# Side-chain swaps in a minibinder against an OmpH family protein

The target is an OmpH family outer membrane protein from Bacteroidota.

Target sequence: MKSLLKSLVIIGTLTFSTTAFAQKTAYVELDSLLSVMPEMVEAKKVSADYYKQLEATLTTMQKELNDKLAEYQANETKYTELIKTTKQKELQDLNQRIQDFQVQAQTEFQKKNDDLTRPINAKAKKAIEKVAKAKGYKLVVDSSTGVLLYMDPADDIFSAVKAELGIK

Starting binder: KKKKIKKILKEFKELQKAAKEVWRILLKEMFDGFSGFSSDDDDDDDDSSSISSSLSSLLEFLSKFQNFMSEVLKLILSR

In silico complex, binder last:
Amino acid sequence: MKSLLKSLVIIGTLTFSTTAFAQKTAYVELDSLLSVMPEMVEAKKVSADYYKQLEATLTTMQKELNDKLAEYQANETKYTELIKTTKQKELQDLNQRIQDFQVQAQTEFQKKNDDLTRPINAKAKKAIEKVAKAKGYKLVVDSSTGVLLYMDPADDIFSAVKAELGIK
Amino acid sequence: KKKKIKKILKEFKELQKAAKEVWRILLKEMFDGFSGFSSDDDDDDDDSSSISSSLSSLLEFLSKFQNFMSEVLKLILSR
């Protein structure tokens, strides 16, 4: 009987010790956090202005092509063959420049948006790390992805991270 | 032949408008995805796949418009 009681105490102690290794996990809705950061609000304005510049440039290039094409059609019968061939080449080259601009603008807009968000993501991550360490969390999971089926509201650090960033 | 060229010229202008609208939609989709993480775009889910598939379709469509516009311009000029 006494050895059985000693065995139950040892098993109970081991069980208690294993619960001490459970990770403390926090959660943050990262998309919502980023959206309220002043840097993100400003970055969206910069991106929108850049988009407007790209659109205005394309519109100007298309207008130039259309004006030159109308001039060509109005004067085609008056051109010498050398001038006609030169004008045709000019129109084809301008159309190609418009197409190249559309492709380049798509690539540059993506790069602009990535460059704008990179430092903002870094700042958010640093604030999350600071709050997690201060509150004794070992892991922080992004709750924006929709993969979390349950989260204890007490482990949501969104408000604490906002405070760390100086928002509100 | 004069009527045919006026119709082709009108269609070229309509193709320009259509290509610009596809391009605008493409850039707007990039803007709307602006606050998302790139890691969310890499691996996951039907929604992420659907967005990437949508952008690829728009790029392909833009390329087709551009190719067709180049051929139509050659026809306009080859009189």
């Amino acid at each position: 009987m006494k050895s059985l009681l000693k065995s139950l105490v040892i098993i109970g102690t081991l069980t208690f010790s294993t619960t001490a290794f459970a990770q403390k996990t926090a959660y943050v809705e990262l998309d919502s956090l980023l959206s309220v950061m002043p840097e993100m609000v400003e970055a969206k304005k910069v991106s929108a202005d850049y988009y407007k510049q790209l659109e205005a440039t394309l519109t100007t290039m298309q207008k130039e092509l259309n004006d030159k094409l109308a001039e060509y059609q109005a004067n085609e019968t008056k051109y010498t063959e050398l001038i006609k061939t030169t004008k045709q080449k000019e129109l084809q080259d301008l159309n190609q420049r418009i197409q190249d601009f559309q492709v380049q603008a798509q690539t540059e807009f993506q790069k602009k948006n990535d460059d704008l968000t990179r430092p903002i993501n870094a700042k958010a991550k640093k604030a999350i790390e600071k709050v997690a360490k201060a509150k004794g969390y070992k892991l922080v999971v992004d709750s924006s992805t929709g993969v979390l089926l349950y989260m204890d509201p007490a482990d949501d650090i969104f408000s604490a991270v906002k405070a760390e960033l100086g928002i509100k | 032949k004069k009527k045919k060229i006026k119709k082709i010229l009108k269609e070229f202008k309509e193709l320009q408008k259509a290509a610009k609208e596809v391009w605008r939609i493409l850039l707007k989709e990039m803007f709307d995805g602006f606050s998302g993480f790139s890691s969310d775009d890499d691996d996951d889910d039907d929604d992420s796949s659907s967005i990437s598939s949508s952008l690829s379709s728009l790029l392909e469509f833009l390329s087709k418009f551009q190719n067709f516009m180049s051929e139509v311009l050659k026809l306009i000029l080859s009189r």

All structures and outcomes here are computed rather than measured, with each effect judged by comparing predicted interfaces.

## Trial 1: L27Q + K28Q + F34N + L62F

With L27Q + K28Q + F34N + L62F, the modelled interaction gets much weaker, so the starting design remains the running best. Binder F34 had rested against target M40, A43, K44, S47, N113, L116 and T117. Asparagine keeps N113 and hydrogen-bonds to D114 and T117 but leaves the rest, while binder Q27 loses target Q106. Reduced nonpolar packing is a plausible cause, though no swap can be blamed alone.

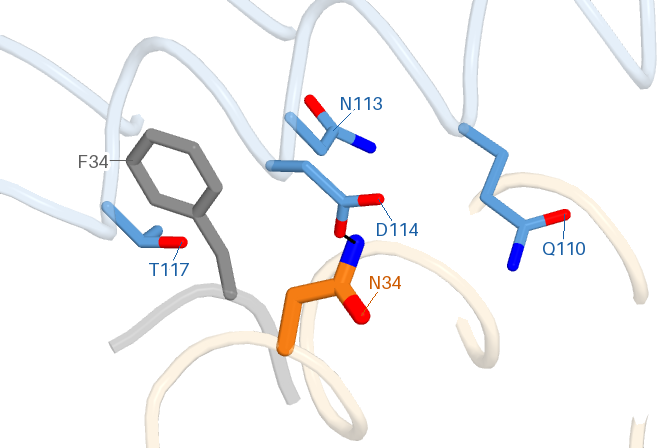
F34N near target Q110, N113, D114 and T117, with the old binder laid onto the new pose (old side chain gray, new orange, target residues blue). Here and below, any dashes link polar atoms that lie close in one sampled model; the discussion ignores those that don't recur across predictions.

## Trial 2: F37M

F37M leaves predicted binding about the same and is not kept. In a binder loop, F37 only grazes target D142, and methionine instead brushes target D31, L34, S35, M40 and K44. Neither is firmly seated, which may explain the indifference.

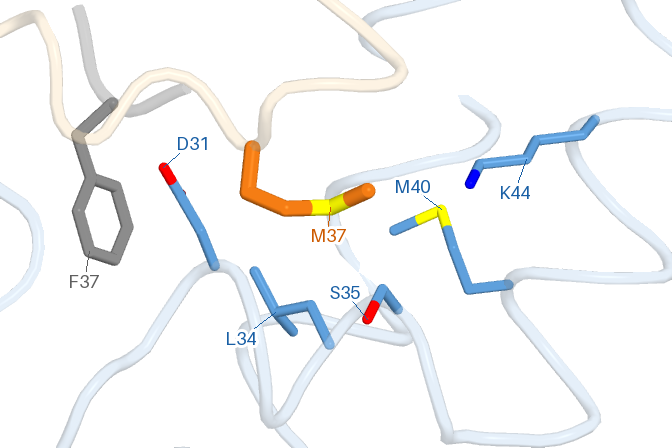
F37M near target D31, L34, S35, M40 and K44, with the old binder laid onto the new pose.

## Trial 3: F34M

F34M improves predicted binding and gives a new running best. Methionine retains target A43, K44, S47, N113 and T117, giving up M40 and L116 in this model. Nearby, binder M30 reaches target Q110, and binder S35 gains hydrogen bonds to the target's S35 and K44. A flexible side chain that is still nonpolar may let this end of the binder's first helix settle better than a rigid ring does.

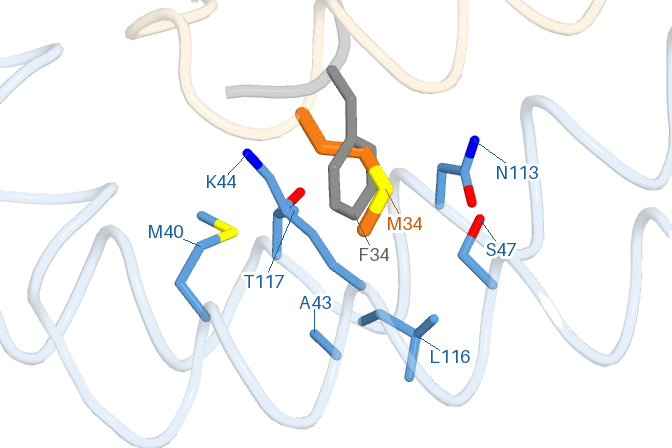
F34M among target M40, A43, K44, S47, N113, L116 and T117.

## Trial 4: L77I

L77I scores about level with the running best and is set aside. Binder L77, in the third helix, lies against target Y72, Q88, L91 and Q92. Isoleucine loses L91, holds the others and adds a backbone hydrogen bond to Y72. The patch seems to accept a differently shaped hydrocarbon.

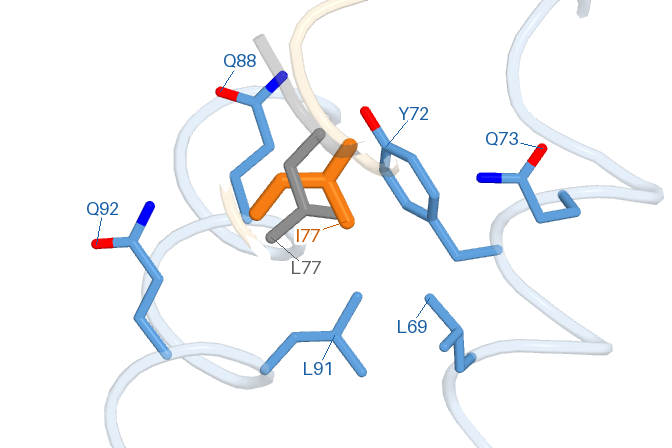
L77I beside target Y72, Q88, L91 and Q92.

## Trial 5: L26Q + F37V + L59N + L73Q

The design with L26Q + F37V + L59N + L73Q is expected to be a far weaker binder and is dropped. It cannot be placed reliably on the target, so only the old contacts offer clues. Binder L73 had touched target L69, Q92 and N95, binder L59 target Q106, and binder F37 target L30, L34 and N121. Making the leucines polar while shrinking F37 could undermine those contacts or the binder's own fold.

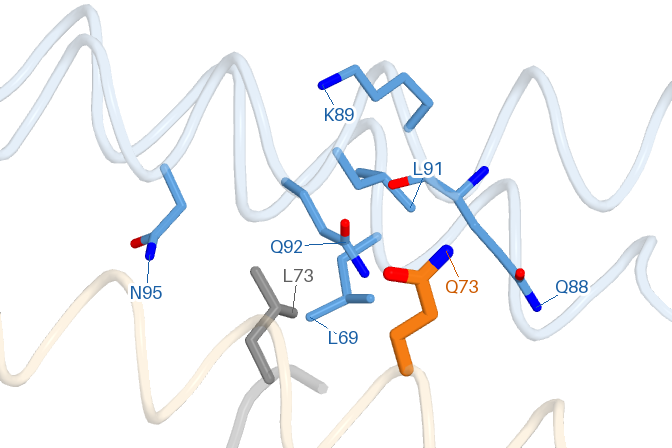
L73Q near target L69, Q92 and N95, with the variant laid onto the earlier design's pose.

## Trial 6: L27V

Predicted binding is reduced by L27V, and leucine stays. From the first helix, binder L27 spans target Y51, Q106 and F109, whereas the shorter valine misses Q106. Farther away, binder K20 loses target L58 and binder F37 loses target L34. Valine probably lacks the reach this site needs.

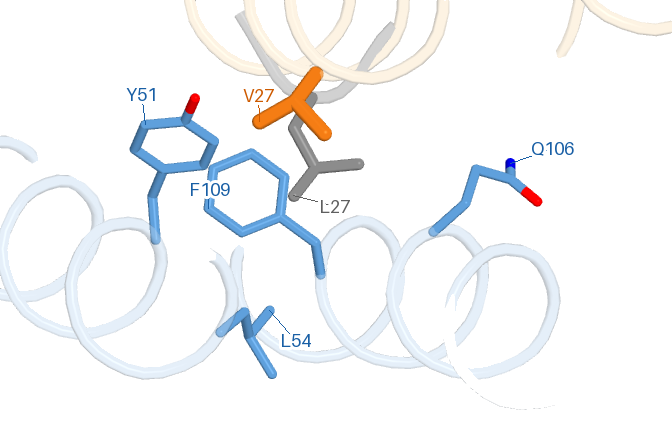
L27V facing target Y51, L54, Q106 and F109.

## Trial 7: M30E

M30E makes little difference to the modelled interaction and is not carried forward. Like methionine, the binder's glutamate lies against target F109 and Q110, but it loses Q106 and brings a negative charge near target D114. Binder L59 also loses target Q106. These changes look unfavorable, so the contacts do not readily explain the tolerance.

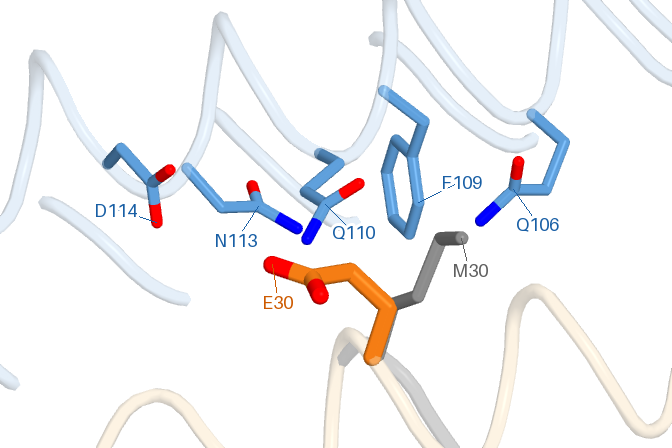
M30E near target Q106, F109, Q110 and D114.

## Trial 8: K28E + Q66R + S70K + K74R

K28E + Q66R + S70K + K74R scores far below the running best and is discarded. In the third helix, binder Q66 had hydrogen-bonded to target Q99 and Q102, and binder S70 to target N95 and Q99. Those bonds disappear, although binder R66 forms a salt bridge with target D100. Binder positions 28 and 74 hardly meet the target, so the broken network is the likeliest cause, but the swaps are not tested separately.

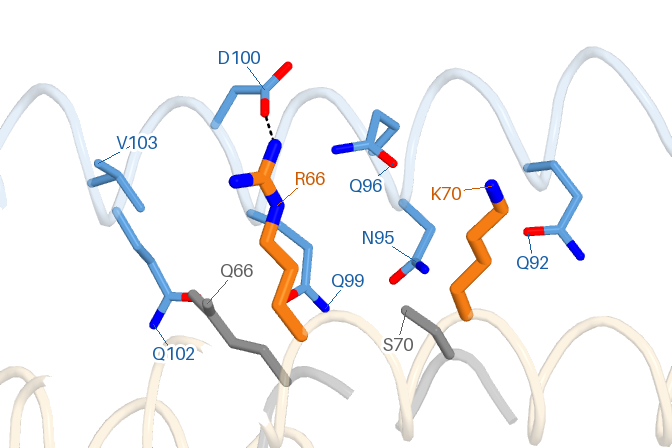
Q66R + S70K opposite target N95, Q99, D100 and Q102.

## Trial 9: S35G

After S35G, predicted binding is essentially unchanged, and serine is retained. Glycine removes this loop position's hydrogen bonds to target S35 and K44. Meanwhile, the backbone of binder G36 bonds to target N121, and binder F37 trades target L34 for K125. The loop appears to compensate by rearranging.

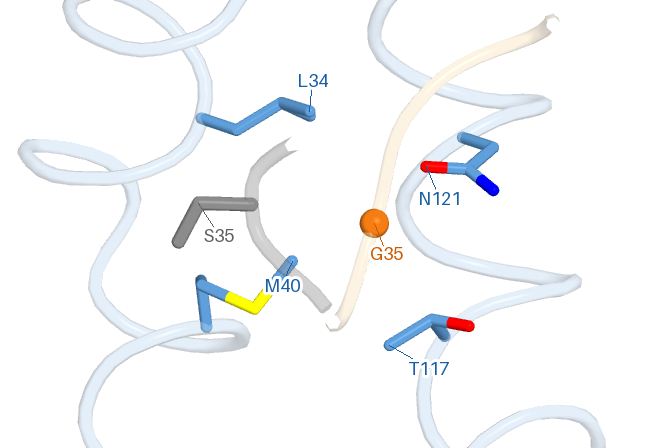
S35G near target L34, M40, T117 and N121, with the old binder laid onto the new pose.

## Trial 10: L77Q

L77Q makes the modelled interaction much weaker and is rejected. Where leucine covered target Y72, Q88, L91 and Q92, glutamine touches only Q88. Along the same helix, binder Q66 loses its bond to the backbone of target Q99. Since isoleucine is tolerated here even without reaching target L91, the likely requirement is nonpolar surface against the patch around target Y72.

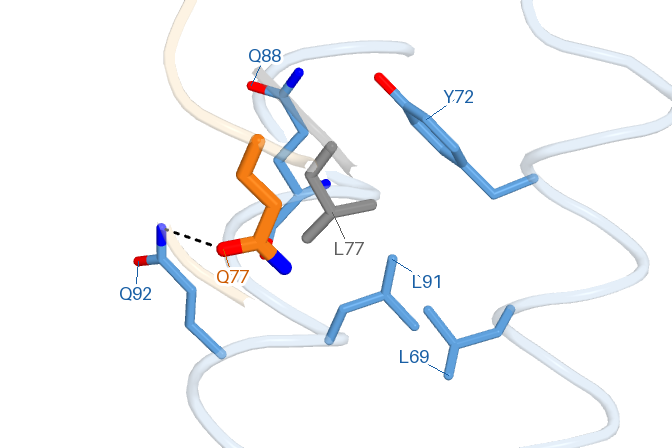
L77Q beside target Y72, Q88, L91 and Q92.

## Trial 11: A19T + L27I + S38Q + S48D

A19T + L27I + S38Q + S48D scores about the same as the running best, which stands. Binder I27 preserves leucine's contacts with target Y51, Q106 and F109. Isoleucine branches near the backbone just as valine does, which suggests that valine's difficulty was length. The other swapped positions have faint or no steady contact with the target.

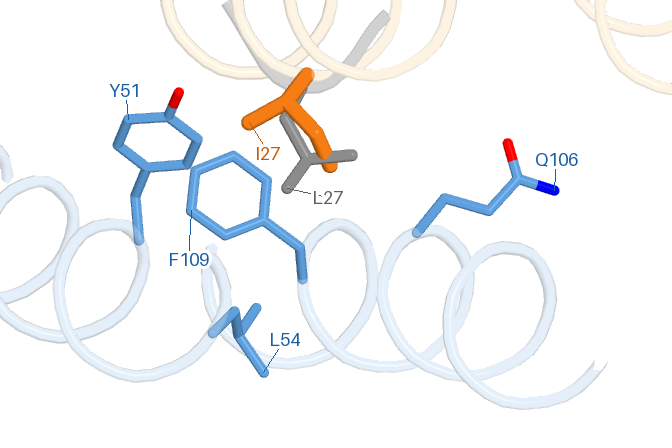
L27I facing target Y51, L54, Q106 and F109.

## Trial 12: K13Y + D42N + M69Q + L77F

With K13Y + D42N + M69Q + L77F, the modelled interaction gets stronger, and these swaps join F34M in the running best. Binder K13 had only skimmed target N66, but tyrosine lies against both N66 and L69. Binder Q69 turns a marginal contact into a hydrogen bond with target N95. Binder F77 covers the same target residues as leucine, without the backbone bond to Q88, and binder N42 makes no lasting contact. The aromatic rings and the new hydrogen bond could each help, but their shares are unknown.

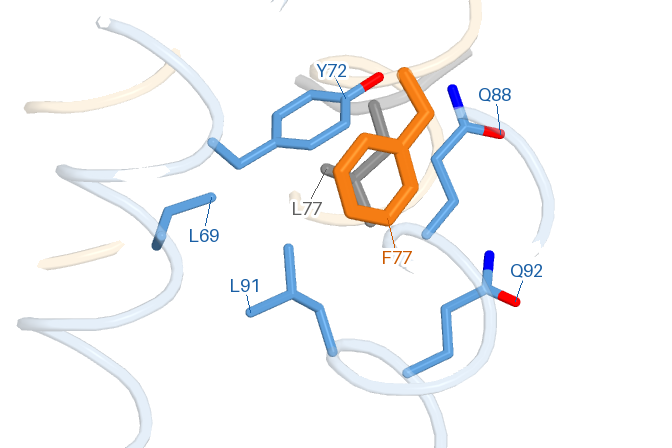
L77F beside target L69, Y72, Q88, L91 and Q92.

## Trial 13: L26H + F31V + D40Q + F77L

L26H + F31V + D40Q + F77L reduces predicted binding and is not adopted. Binder F31 had bridged target K44, S47, A48 and F109, of which valine reaches only F109. Binder H26 gains target Q106, binder L77 regains its backbone bond to target Q88, and binder Y13 and I76 both lose target L69. The smaller residue at binder position 31 is a reasonable suspect, though the other swaps may contribute.

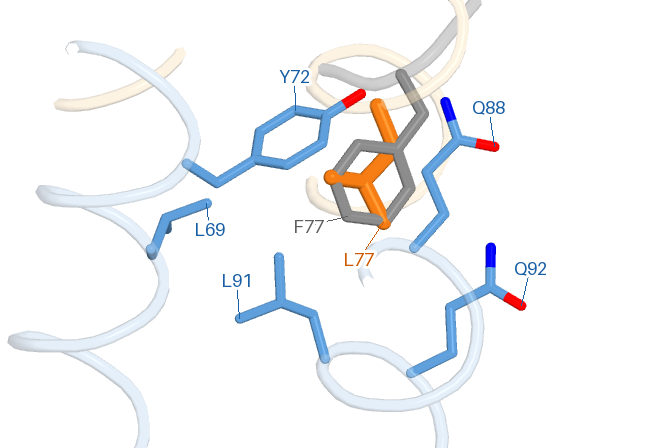
F77L beside target L69, Y72, Q88, L91 and Q92.

## Trial 14: L27F

L27F has no clear effect on predicted binding, so the running best keeps leucine. The ring adds target L54 and A105 to the existing Y51, Q106 and F109. Its binder neighbor W23, however, gives up target A105 and picks up Y51. The extra bulk may simply redistribute the packing.

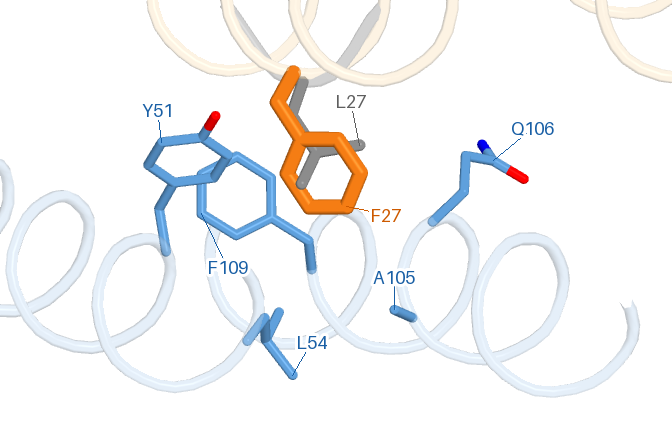
L27F facing target Y51, L54, A105, Q106 and F109.

## Trial 15: Q16F + A19R + D40E + F77Q

Q16F + A19R + D40E + F77Q is expected to give a much weaker binder and is abandoned. No dependable arrangement of the complex emerges. Binder Q16 had hydrogen-bonded to target N66, which a phenylalanine side chain cannot do, and binder F77 had covered the target's Y72 patch. Glutamine at 77 was damaging alone in trial 10, so it probably accounts for some of the loss.

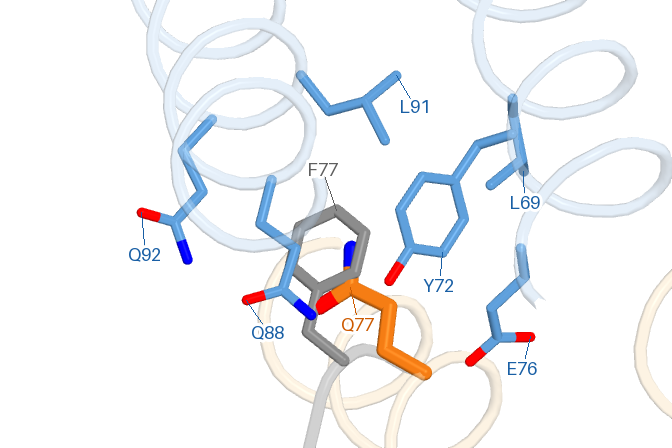
F77Q near target Y72, E76, Q88, L91 and Q92.

## Trial 16: F31L

F31L scores on a par with the running best and is not kept. Leucine loses target K44 but still touches S47, A48 and F109. An aromatic ring therefore seems unnecessary at this first-helix position, provided the side chain can span those residues, as valine did not in trial 13.

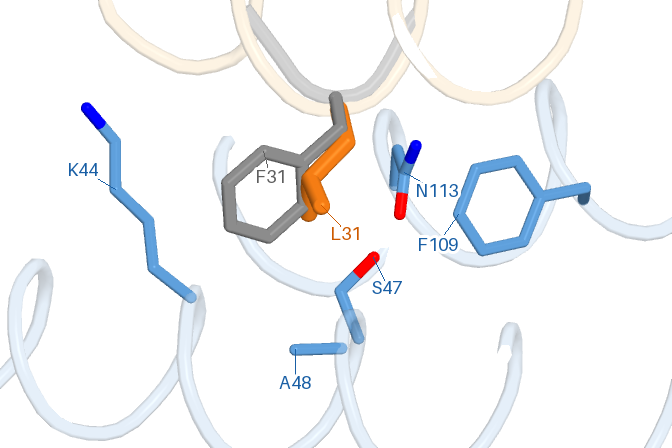
F31L among target K44, S47, A48 and F109.

## The resulting design

The overall best carries K13Y + F34M + D42N + M69Q + L77F. Its interface is modelled with confidence, and its predicted binding is far better than that of the starting design.

Final binder: KKKKIKKILKEFYELQKAAKEVWRILLKEMFDGMSGFSSDDNDDDDDSSSISSSLSSLLEFLSKFQNFQSEVLKLIFSR

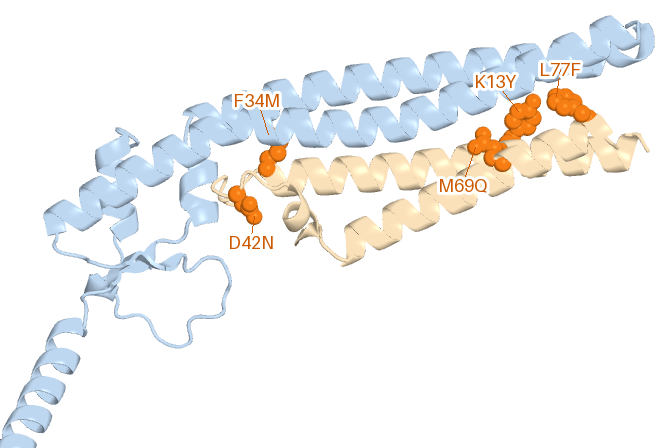
The whole final complex, with the target pale blue, the binder pale orange and side chains that differ from the start as orange spheres.

## What this target wants from a binder

Along the binder's first helix, the predictions favor nonpolar side chains with enough reach. Position 27 accepts leucine, isoleucine or phenylalanine against target Y51, Q106 and F109. Binder position 31 accepts phenylalanine or leucine, and position 34 does better with methionine than phenylalanine. Binder L9, F12, K20 and W23 also pack against the target, and binder R24 pairs with target E55, but none of these was varied.

On the third helix, the predictions favor leucine, isoleucine or phenylalanine at binder position 77, facing target Y72. They also appear to favor neutral hydrogen-bonding residues at 66 and 70, facing target N95, Q99 and Q102. Binder Y13, Q69 and F77 belong to a favorable combination, without individual credit.

The clearest things to avoid in the binder are glutamine at 77 and valine at 27. Combined swaps also caution against asparagine at 34, valine at 31, long positive side chains at 66 and 70, and polar replacements for L59 and L73.